The target is Activator of Hsp90 ATPase homologue 1/2-like C-terminal domain-containing protein.

Target sequence: MNQNLILKKNISIQAPIAKVWNGLIDPEIIKLYLYGTQTISDWKEGSSIVFTGVWEGKEYKDHGTILKLEKEKIFRYNYWSRFSGVPDIPENYSILTFELKSEGIFTSLSLTQENFPNQTSYEHSDGGWDHALKILKDLLEK

Starting minibinder sequence: QVEFTPEQKKLVAKAKAIYKEFKKEFGDKDPDPYRIFMYFGKFMSKLIPKMDLEQLAEVIKQVLQQ

Predicted structure:
Amino acid sequence: MNQNLILKKNISIQAPIAKVWNGLIDPEIIKLYLYGTQTISDWKEGSSIVFTGVWEGKEYKDHGTILKLEKEKIFRYNYWSRFSGVPDIPENYSILTFELKSEGIFTSLSLTQENFPNQTSYEHSDGGWDHALKILKDLLEK
Amino acid sequence: QVEFTPEQKKLVAKAKAIYKEFKKEFGDKDPDPYRIFMYFGKFMSKLIPKMDLEQLAEVIKQVLQQ
Repeated sequence: MNQNLILKKNISIQAPIAKVWNGLIDPEIIKLYLYGTQTISDWKEGSSIVFTGVWEGKEYKDHGTILKLEKEKIFRYNYWSRFSGVPDIPENYSILTFELKSEGIFTSLSLTQENFPNQTSYEHSDGGWDHALKILKDLLEK
Repeated sequence: QVEFTPEQKKLVAKAKAIYKEFKKEFGDKDPDPYRIFMYFGKFMSKLIPKMDLEQLAEVIKQVLQQ
């Protein structure tokens, strides 16, 4: 297990910070860049966050806990998926951190993901977020 | 009920066809959500300029249900 794997993505979105924030926490927008994924949460620090859907007739359900939620600043949660191939125990959760900063007519969005349980999970997230963030940027700049 | 223009219907049909070809590559293997993200991402960039958010959500739903 390579526990030093850290994913970092940075994009600049020509949209107000409030609109970009809404793109991170509005389940109706999230499903558009996360391939139909339903996001269910009470949206409070300490609340569960569940990512679920149906693929080829099979339900999937990934989950975690919101660790930090400061409007238009930071959204952090931990995350486990059965597709990681590792048991659902705290040591195997990765941690995602989204940070926003207003920069003139642009909003800077930074994503960090760390504590990957294995190389495969890192590679899947790395490629997956490239696609997802491109879609998010395109949606918000429309 | 979500409605599409004739030109949008052509894009929807193309997205469905591309997805069906993508699924054939799996054969009897379990699907990999990561590969679905990669494949889906390519056609979404063509749809986004041509559709509103409700229409985009409907396309995703229809592609996943076939």

All structures and binding effects described here are computed predictions, not measurements.

## Variant 1

Q: What does Lys46→Arg do in the binder's helix 2?

A: It is predicted to be harmless. Neither side chain keeps steady contact with the target. The starting sequence remains the working design, which changes only when a variant improves on it.

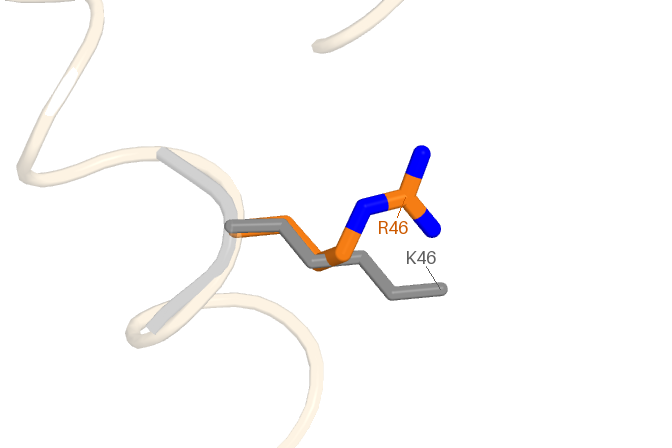
Lys46→Arg, old side chain gray and new orange, with no target residue (otherwise blue) near enough to draw. Only one of the repeated predictions is pictured each time, with dashes for its possible hydrogen bonds; the text follows the consensus of the predictions, so the two can differ.

## Variant 2

Q: How does Tyr19→Phe in helix 1 fare with Met38→Asp and Phe40→Met in helix 2?

A: The calculation disfavors them. Positions 19 and 40 keep their partners, target Trp55 and Tyr35, but position 38 moves from target His131 to His124 and the binder shifts. No single substitution can be blamed.

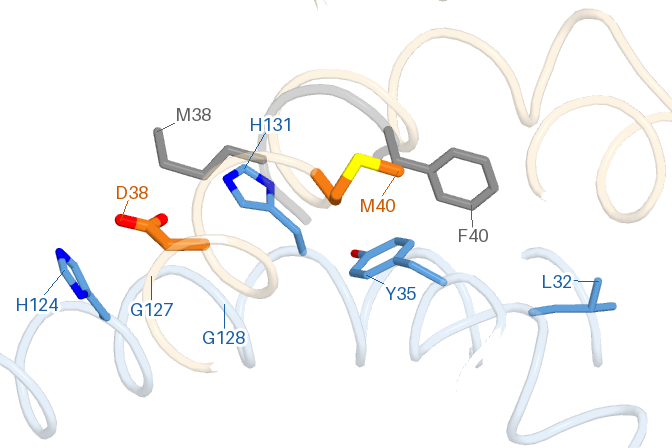
Phe40→Met and Met38→Asp with target Tyr35, His124 and His131.

## Variant 3

Q: What follows from Pro31→Tyr in a loop, Tyr34→Gln in helix 2 and Ala57→Phe in helix 3?

A: Affinity is expected to fall sharply. Tyr31 still meets target Trp55, and Phe57 rests against target Lys31 and Leu32. Gln34 keeps target His124 but loses Gly127. Either the missing ring or the added bulk may be costly.

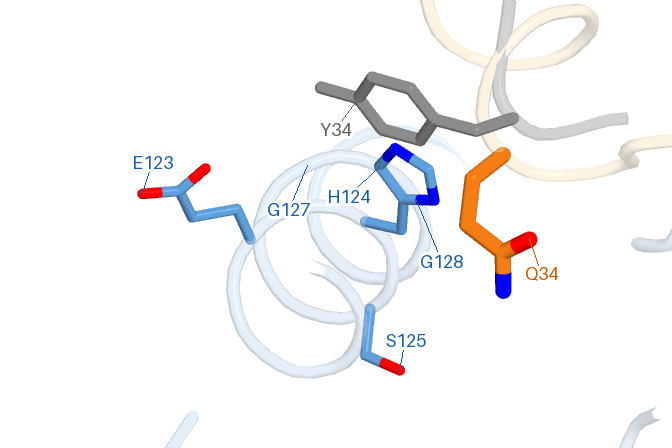
Tyr34→Gln with target His124 and Gly127.

## Variant 4

Q: What if helix 2 takes Pro33→Trp, Tyr34→Leu and Ile48→Leu?

A: The variant is far inferior by the score. It cannot be placed reliably, so its contacts are unknown. The original residues lie against target Phe83, His124 and the Ile135 region, respectively, suggesting that both ends of the helix may be disturbed.

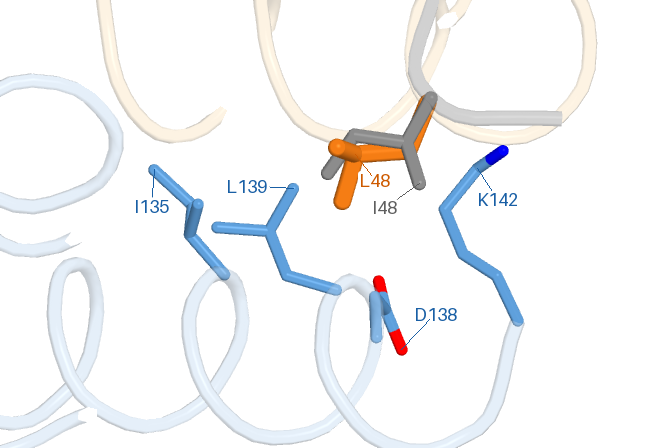
Ile48→Leu, overlaid on the working design's pose, with target Ile135, Asp138, Leu139 and Lys142.

## Variant 5

Q: Does Met38→Asn in helix 2 matter?

A: Predicted affinity is about unchanged. Asparagine stays against target His131 and adds a hydrogen bond to it, perhaps offsetting the loss of methionine's nonpolar surface.

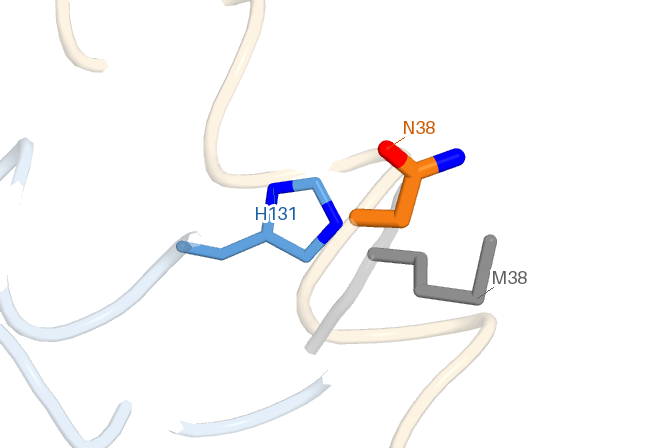
Met38→Asn with target His131.

## Variant 6

Q: How do Asp30→Gln (loop), Phe37→Tyr (helix 2) and Ile60→Trp (helix 3) fare together?

A: They are predicted to be harmful. Gln30 trades a salt bridge with target Lys58 for aromatic neighbors, Tyr37 exchanges target Leu34 for His131, and Trp60 extends to target Tyr35 and Gly36. Binder Ile36, Phe40 and Met44 all lose packing, possibly displaced by the larger rings.

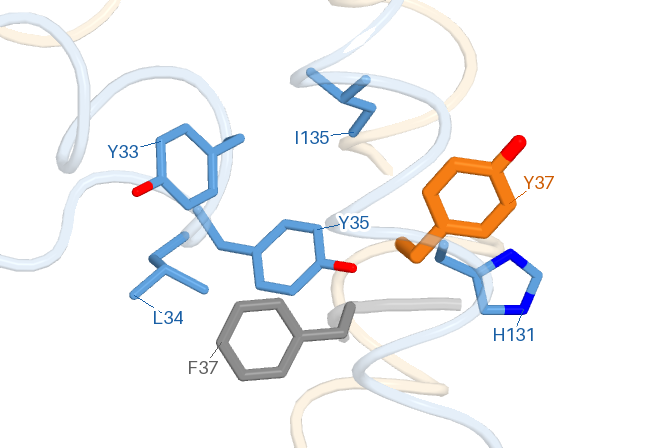
Phe37→Tyr with target Leu34, Tyr35 and His131.

## Variant 7

Q: What comes of Tyr19→Val (helix 1), Ile48→Thr (helix 2) and Met51→Tyr (loop)?

A: The calculation strongly disfavors them and finds no dependable binding arrangement. In the working design, Tyr19 lies against target Trp55, while the backbones of Ile48 and Met51 hydrogen-bond to target Lys142. Polar threonine may suit target Ile135 and Leu139 poorly, but its effect is not isolated.

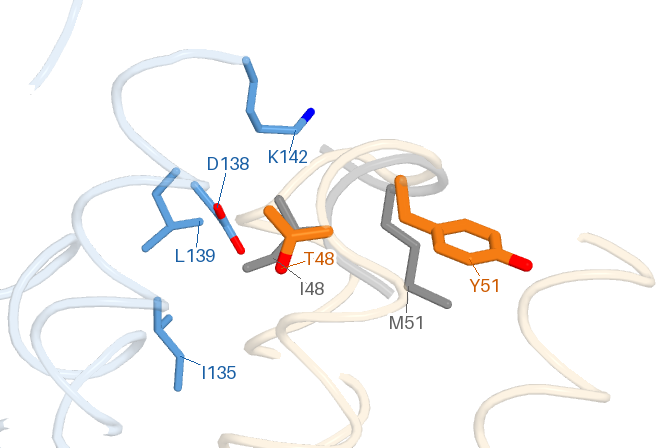
Ile48→Thr and Met51→Tyr, overlaid on the working design's pose, with target Ile135, Leu139 and Lys142.

## Variant 8

Q: What is the effect of Leu64→Tyr in helix 3?

A: It is expected to reduce affinity. Leucine nestles against target Trp55, whereas tyrosine only grazes that residue and its neighbor Val54. The longer, rigid side chain apparently fits less well.

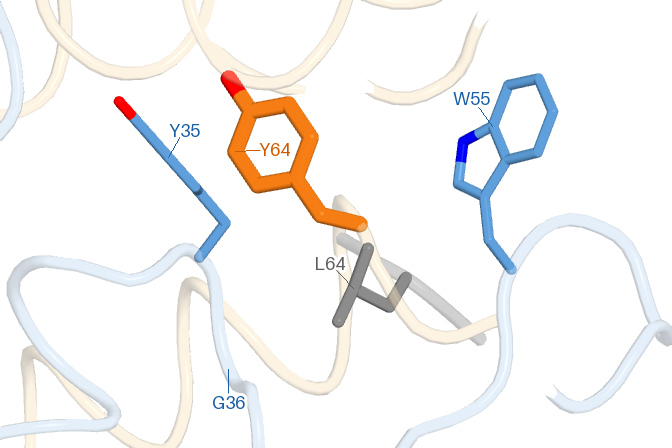
Leu64→Tyr with target Tyr35, Gly36 and Trp55.

## Variant 9

Q: And Ile36→Tyr in helix 2?

A: It is neutral by the score. Tyrosine keeps the packing with target Tyr35 and Trp55 and hydrogen-bonds to the latter, while binder Tyr34 loses target Gly127. An extra hydrogen bond need not bring a net gain.

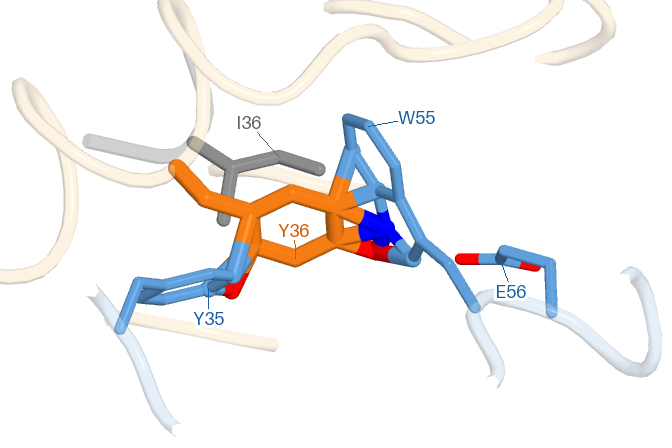
Ile36→Tyr with target Tyr35, Trp55 and Glu56.

## Variant 10

Q: What happens when Gly27→Ala in a loop joins Phe37→Asn and Phe40→Met in helix 2?

A: The set is expected to enhance affinity, and all three enter the working design. Where Phe37 lay against target Leu34 and Tyr35, Asn37 hydrogen-bonds to the backbone of target Tyr33. Met40 keeps target Tyr35, Ala27 has no lasting contact, and binder Pro33 gains target Leu34 and Tyr60. A small amide may suit this accessible backbone better than a ring, though the credit belongs to the set.

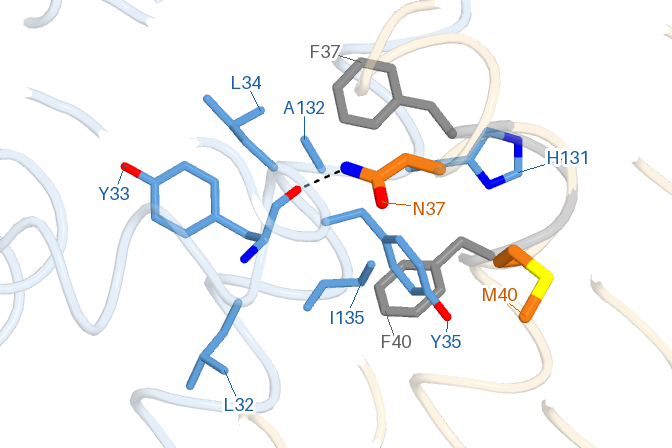
Phe37→Asn and Phe40→Met with target Tyr33, Leu34 and Tyr35.

## Variant 11

Q: What does reversing a charge in helix 1, Lys23→Glu, do?

A: It is predicted to be harmful. Lysine lies against target Glu56, so glutamate brings two negative charges together. Repulsion is the likely cause, although contacts also shift elsewhere.

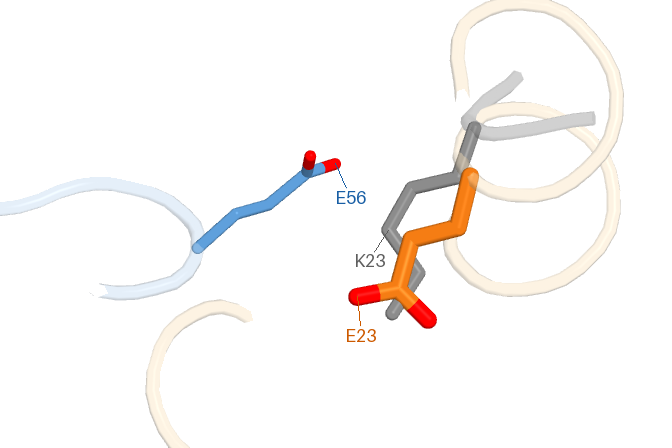
Lys23→Glu with target Glu56.

## Variant 12

Q: How does Met38→Tyr in helix 2 fare with Leu53→Arg and Val63→Tyr in helix 3?

A: The result is far inferior by the score. Tyr38 keeps target His131 but loses Gly127 and Gly128, and position 63 lets go of target Tyr35. Arg53 still meets target Leu32 but carries its positive charge near target Lys19, a plausible contributor.

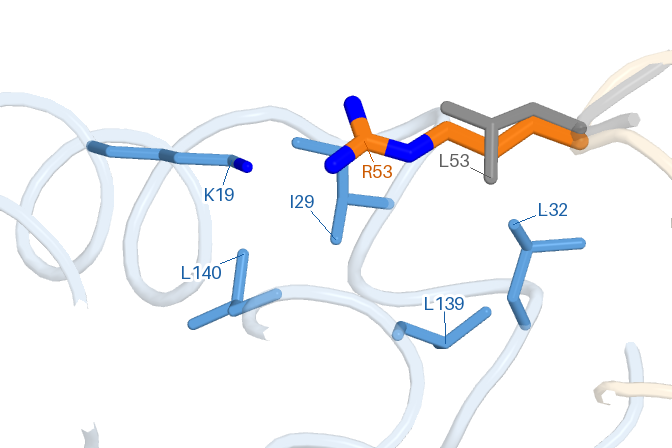
Leu53→Arg with target Lys19, Ile29 and Leu32.

## Variant 13

Q: What about Phe22→Leu (helix 1), Lys29→Arg (loop) and Ile60→Phe (helix 3)?

A: They are expected to reduce affinity greatly. Leu22 retains target Trp55, Phe60 retains target Leu32 and Tyr35, and position 29 still has no steady partner. Contacts around binder Asp30 and Pro33 rearrange, but do not clearly explain so large a loss.

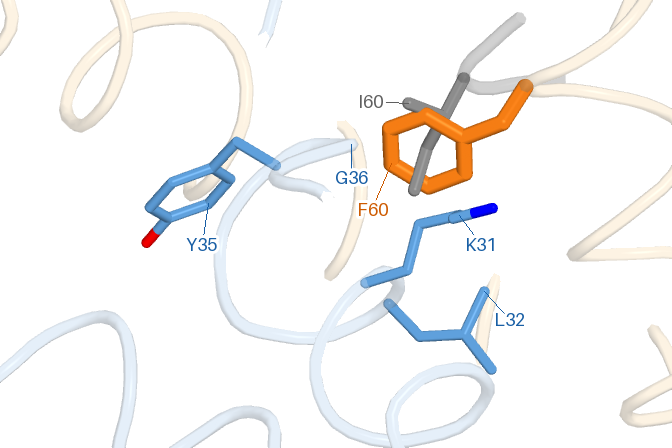
Ile60→Phe with target Leu32 and Tyr35.

## Variant 14

Q: What results from Lys29→Gln (loop), Asn37→Asp (helix 2) and Leu56→Val (helix 3)?

A: The combination is predicted to be very harmful. Gln29 only brushes target Trp55, and Val56 loses a faint contact with target Leu139. Asp37 forfeits the hydrogen bond to the backbone of target Tyr33, perhaps because a carboxylate cannot donate one, though its share of the loss is unknown.

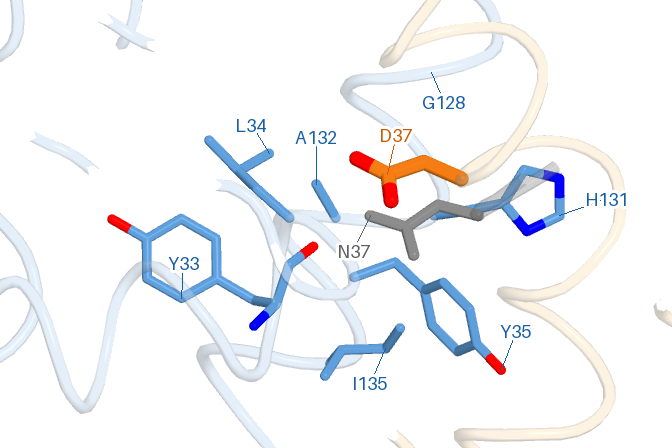
Asn37→Asp with target Tyr33, Tyr35 and His131.

## Variant 15

Q: How do Tyr19→Ile, Ser45→Trp and Ala57→Trp, in helices 1, 2 and 3 respectively, perform?

A: They are heavily disfavored by the calculation. Ile19 scarcely reaches target Trp55, and Trp45 gives up serine's hydrogen bond to target Asp138. Trp57 spreads over target Lys31, Leu32 and Gly36, but that added contact does not rescue the variant.

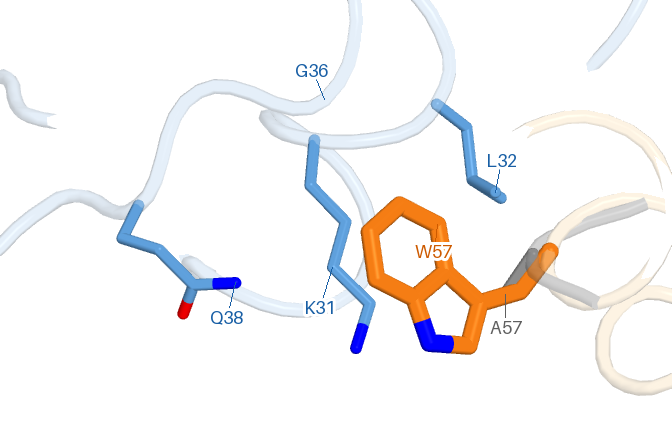
Ala57→Trp with target Lys31, Leu32 and Gly36.

## Variant 16

Q: What does Met44→Ile do in helix 2?

A: A large drop in affinity is predicted. The side chain moves from target Tyr35 to Ile135, and binder Val63 also loses target Tyr35. Methionine itself meets target Ile135 in the starting design, so the trouble may be isoleucine's stiffer, branched shape more than its partner.

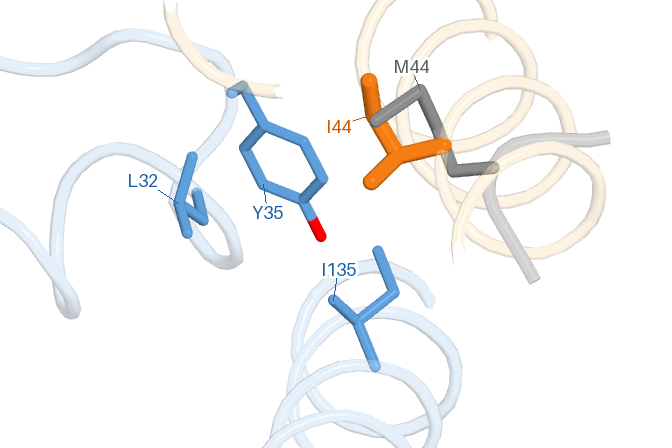
Met44→Ile with target Leu32, Tyr35 and Ile135.

## Variant 17

Q: Does Phe26→Trp in helix 1 make a difference?

A: It is inferior by the score. Neither ring engages the target steadily, so the effect is probably indirect: binder Asp30, Pro33 and Tyr34 lose target Phe83, Leu34 and Gly128, respectively.

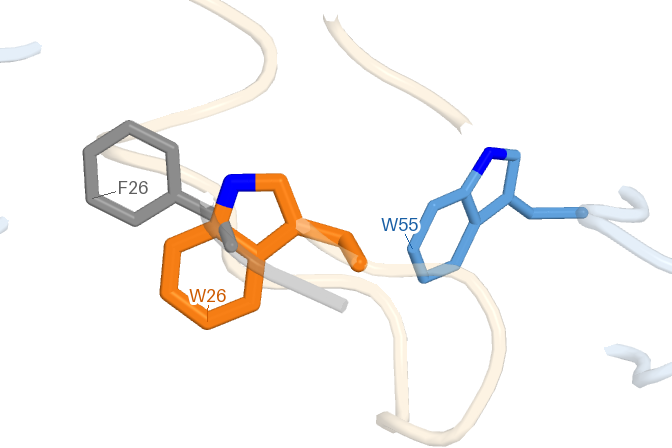
Phe26→Trp with target Trp55.

## Variant 18

Q: How does Ile60→Tyr in helix 3 fare alone?

A: It is expected to reduce affinity sharply. Tyrosine keeps target Leu32 and Tyr35 and adds Gly36, but binder Pro33 and Tyr34 lose packing. A ring here may pry helix 2 out of position, consistent with the poorer variants containing Trp60 or Phe60.

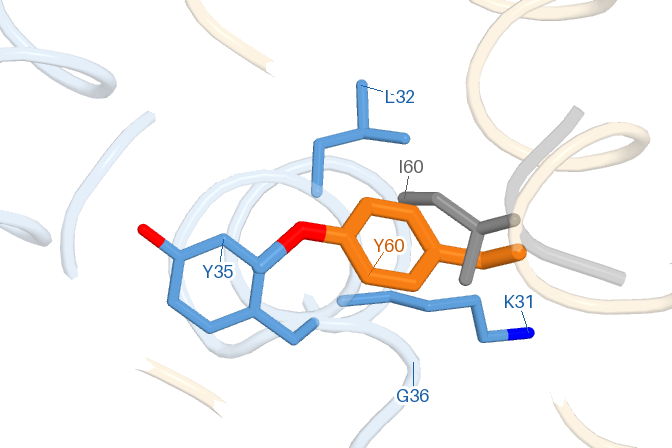
Ile60→Tyr with target Leu32, Tyr35 and Gly36.

## Variant 19

Q: What is the effect of Pro31→Leu in the loop before helix 2?

A: It is predicted to be helpful and joins the working design. Leucine keeps target Trp55 and also reaches Glu56, to which binder Tyr19 now hydrogen-bonds. Binder Pro33 trades target Leu34 and Tyr60 for Tyr35 and Phe83. Longer reach or a freer backbone may let the loop settle better.

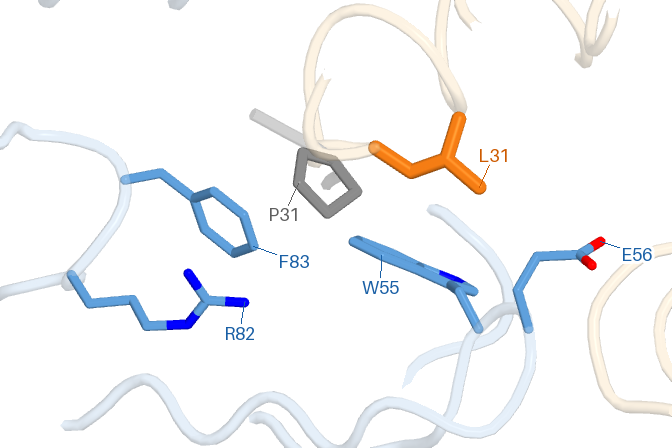
Pro31→Leu with target Trp55, Glu56 and Phe83.

## What the predictions favor

The best design overall, superior to the start by the score, carries Gly27→Ala, Pro31→Leu, Phe37→Asn and Phe40→Met. Its interface is modelled with confidence.

Final sequence: QVEFTPEQKKLVAKAKAIYKEFKKEFADKDLDPYRINMYMGKFMSKLIPKMDLEQLAEVIKQVLQQ

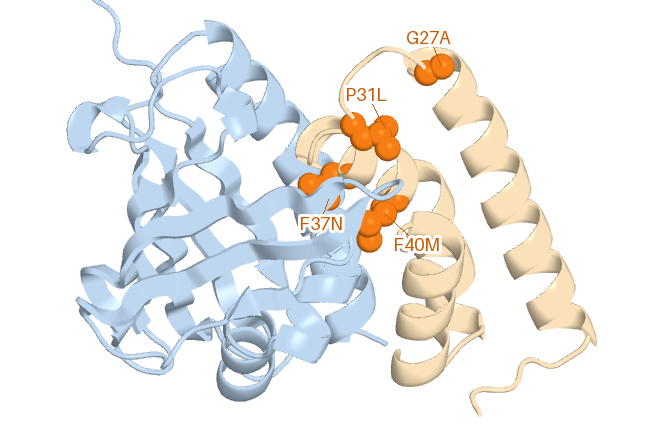
The final complex, target pale blue and binder pale orange, with side chains that differ from the start as orange spheres.

The predictions favor a largely nonpolar face of moderately sized side chains. Binder Leu31, Pro33 and Ile36 together cover target Tyr35, Trp55 and Phe83, while Tyr34 rests on target His124. Binder Met40, Met44 and Ile48 line the surface from target Tyr35 through Ile135 to Leu139, and Leu53 and Ile60 hold target Leu32. Single substitutions support leucine at 31 and 64, methionine at 44 and isoleucine at 60.

Polar groups appear to suit places where they have a partner. Binder Lys23 and Tyr19 pair with target Glu56, and the neutral amide of Asn37, favored as part of a set, bonds to the target backbone, at Tyr35 in the final model. Binder positions 36, 38 and 46 tolerate tyrosine, asparagine and arginine, respectively, in the starting design, without gain.

The calculations argue against a negative charge at binder position 23, isoleucine at 44, aromatic rings at 60, tyrosine at 64 and tryptophan at 26. With less certainty, since these come only in combinations, they also discourage aspartate at 37, arginine at 53, bulky rings at 57 and replacing Tyr34 or Ile48.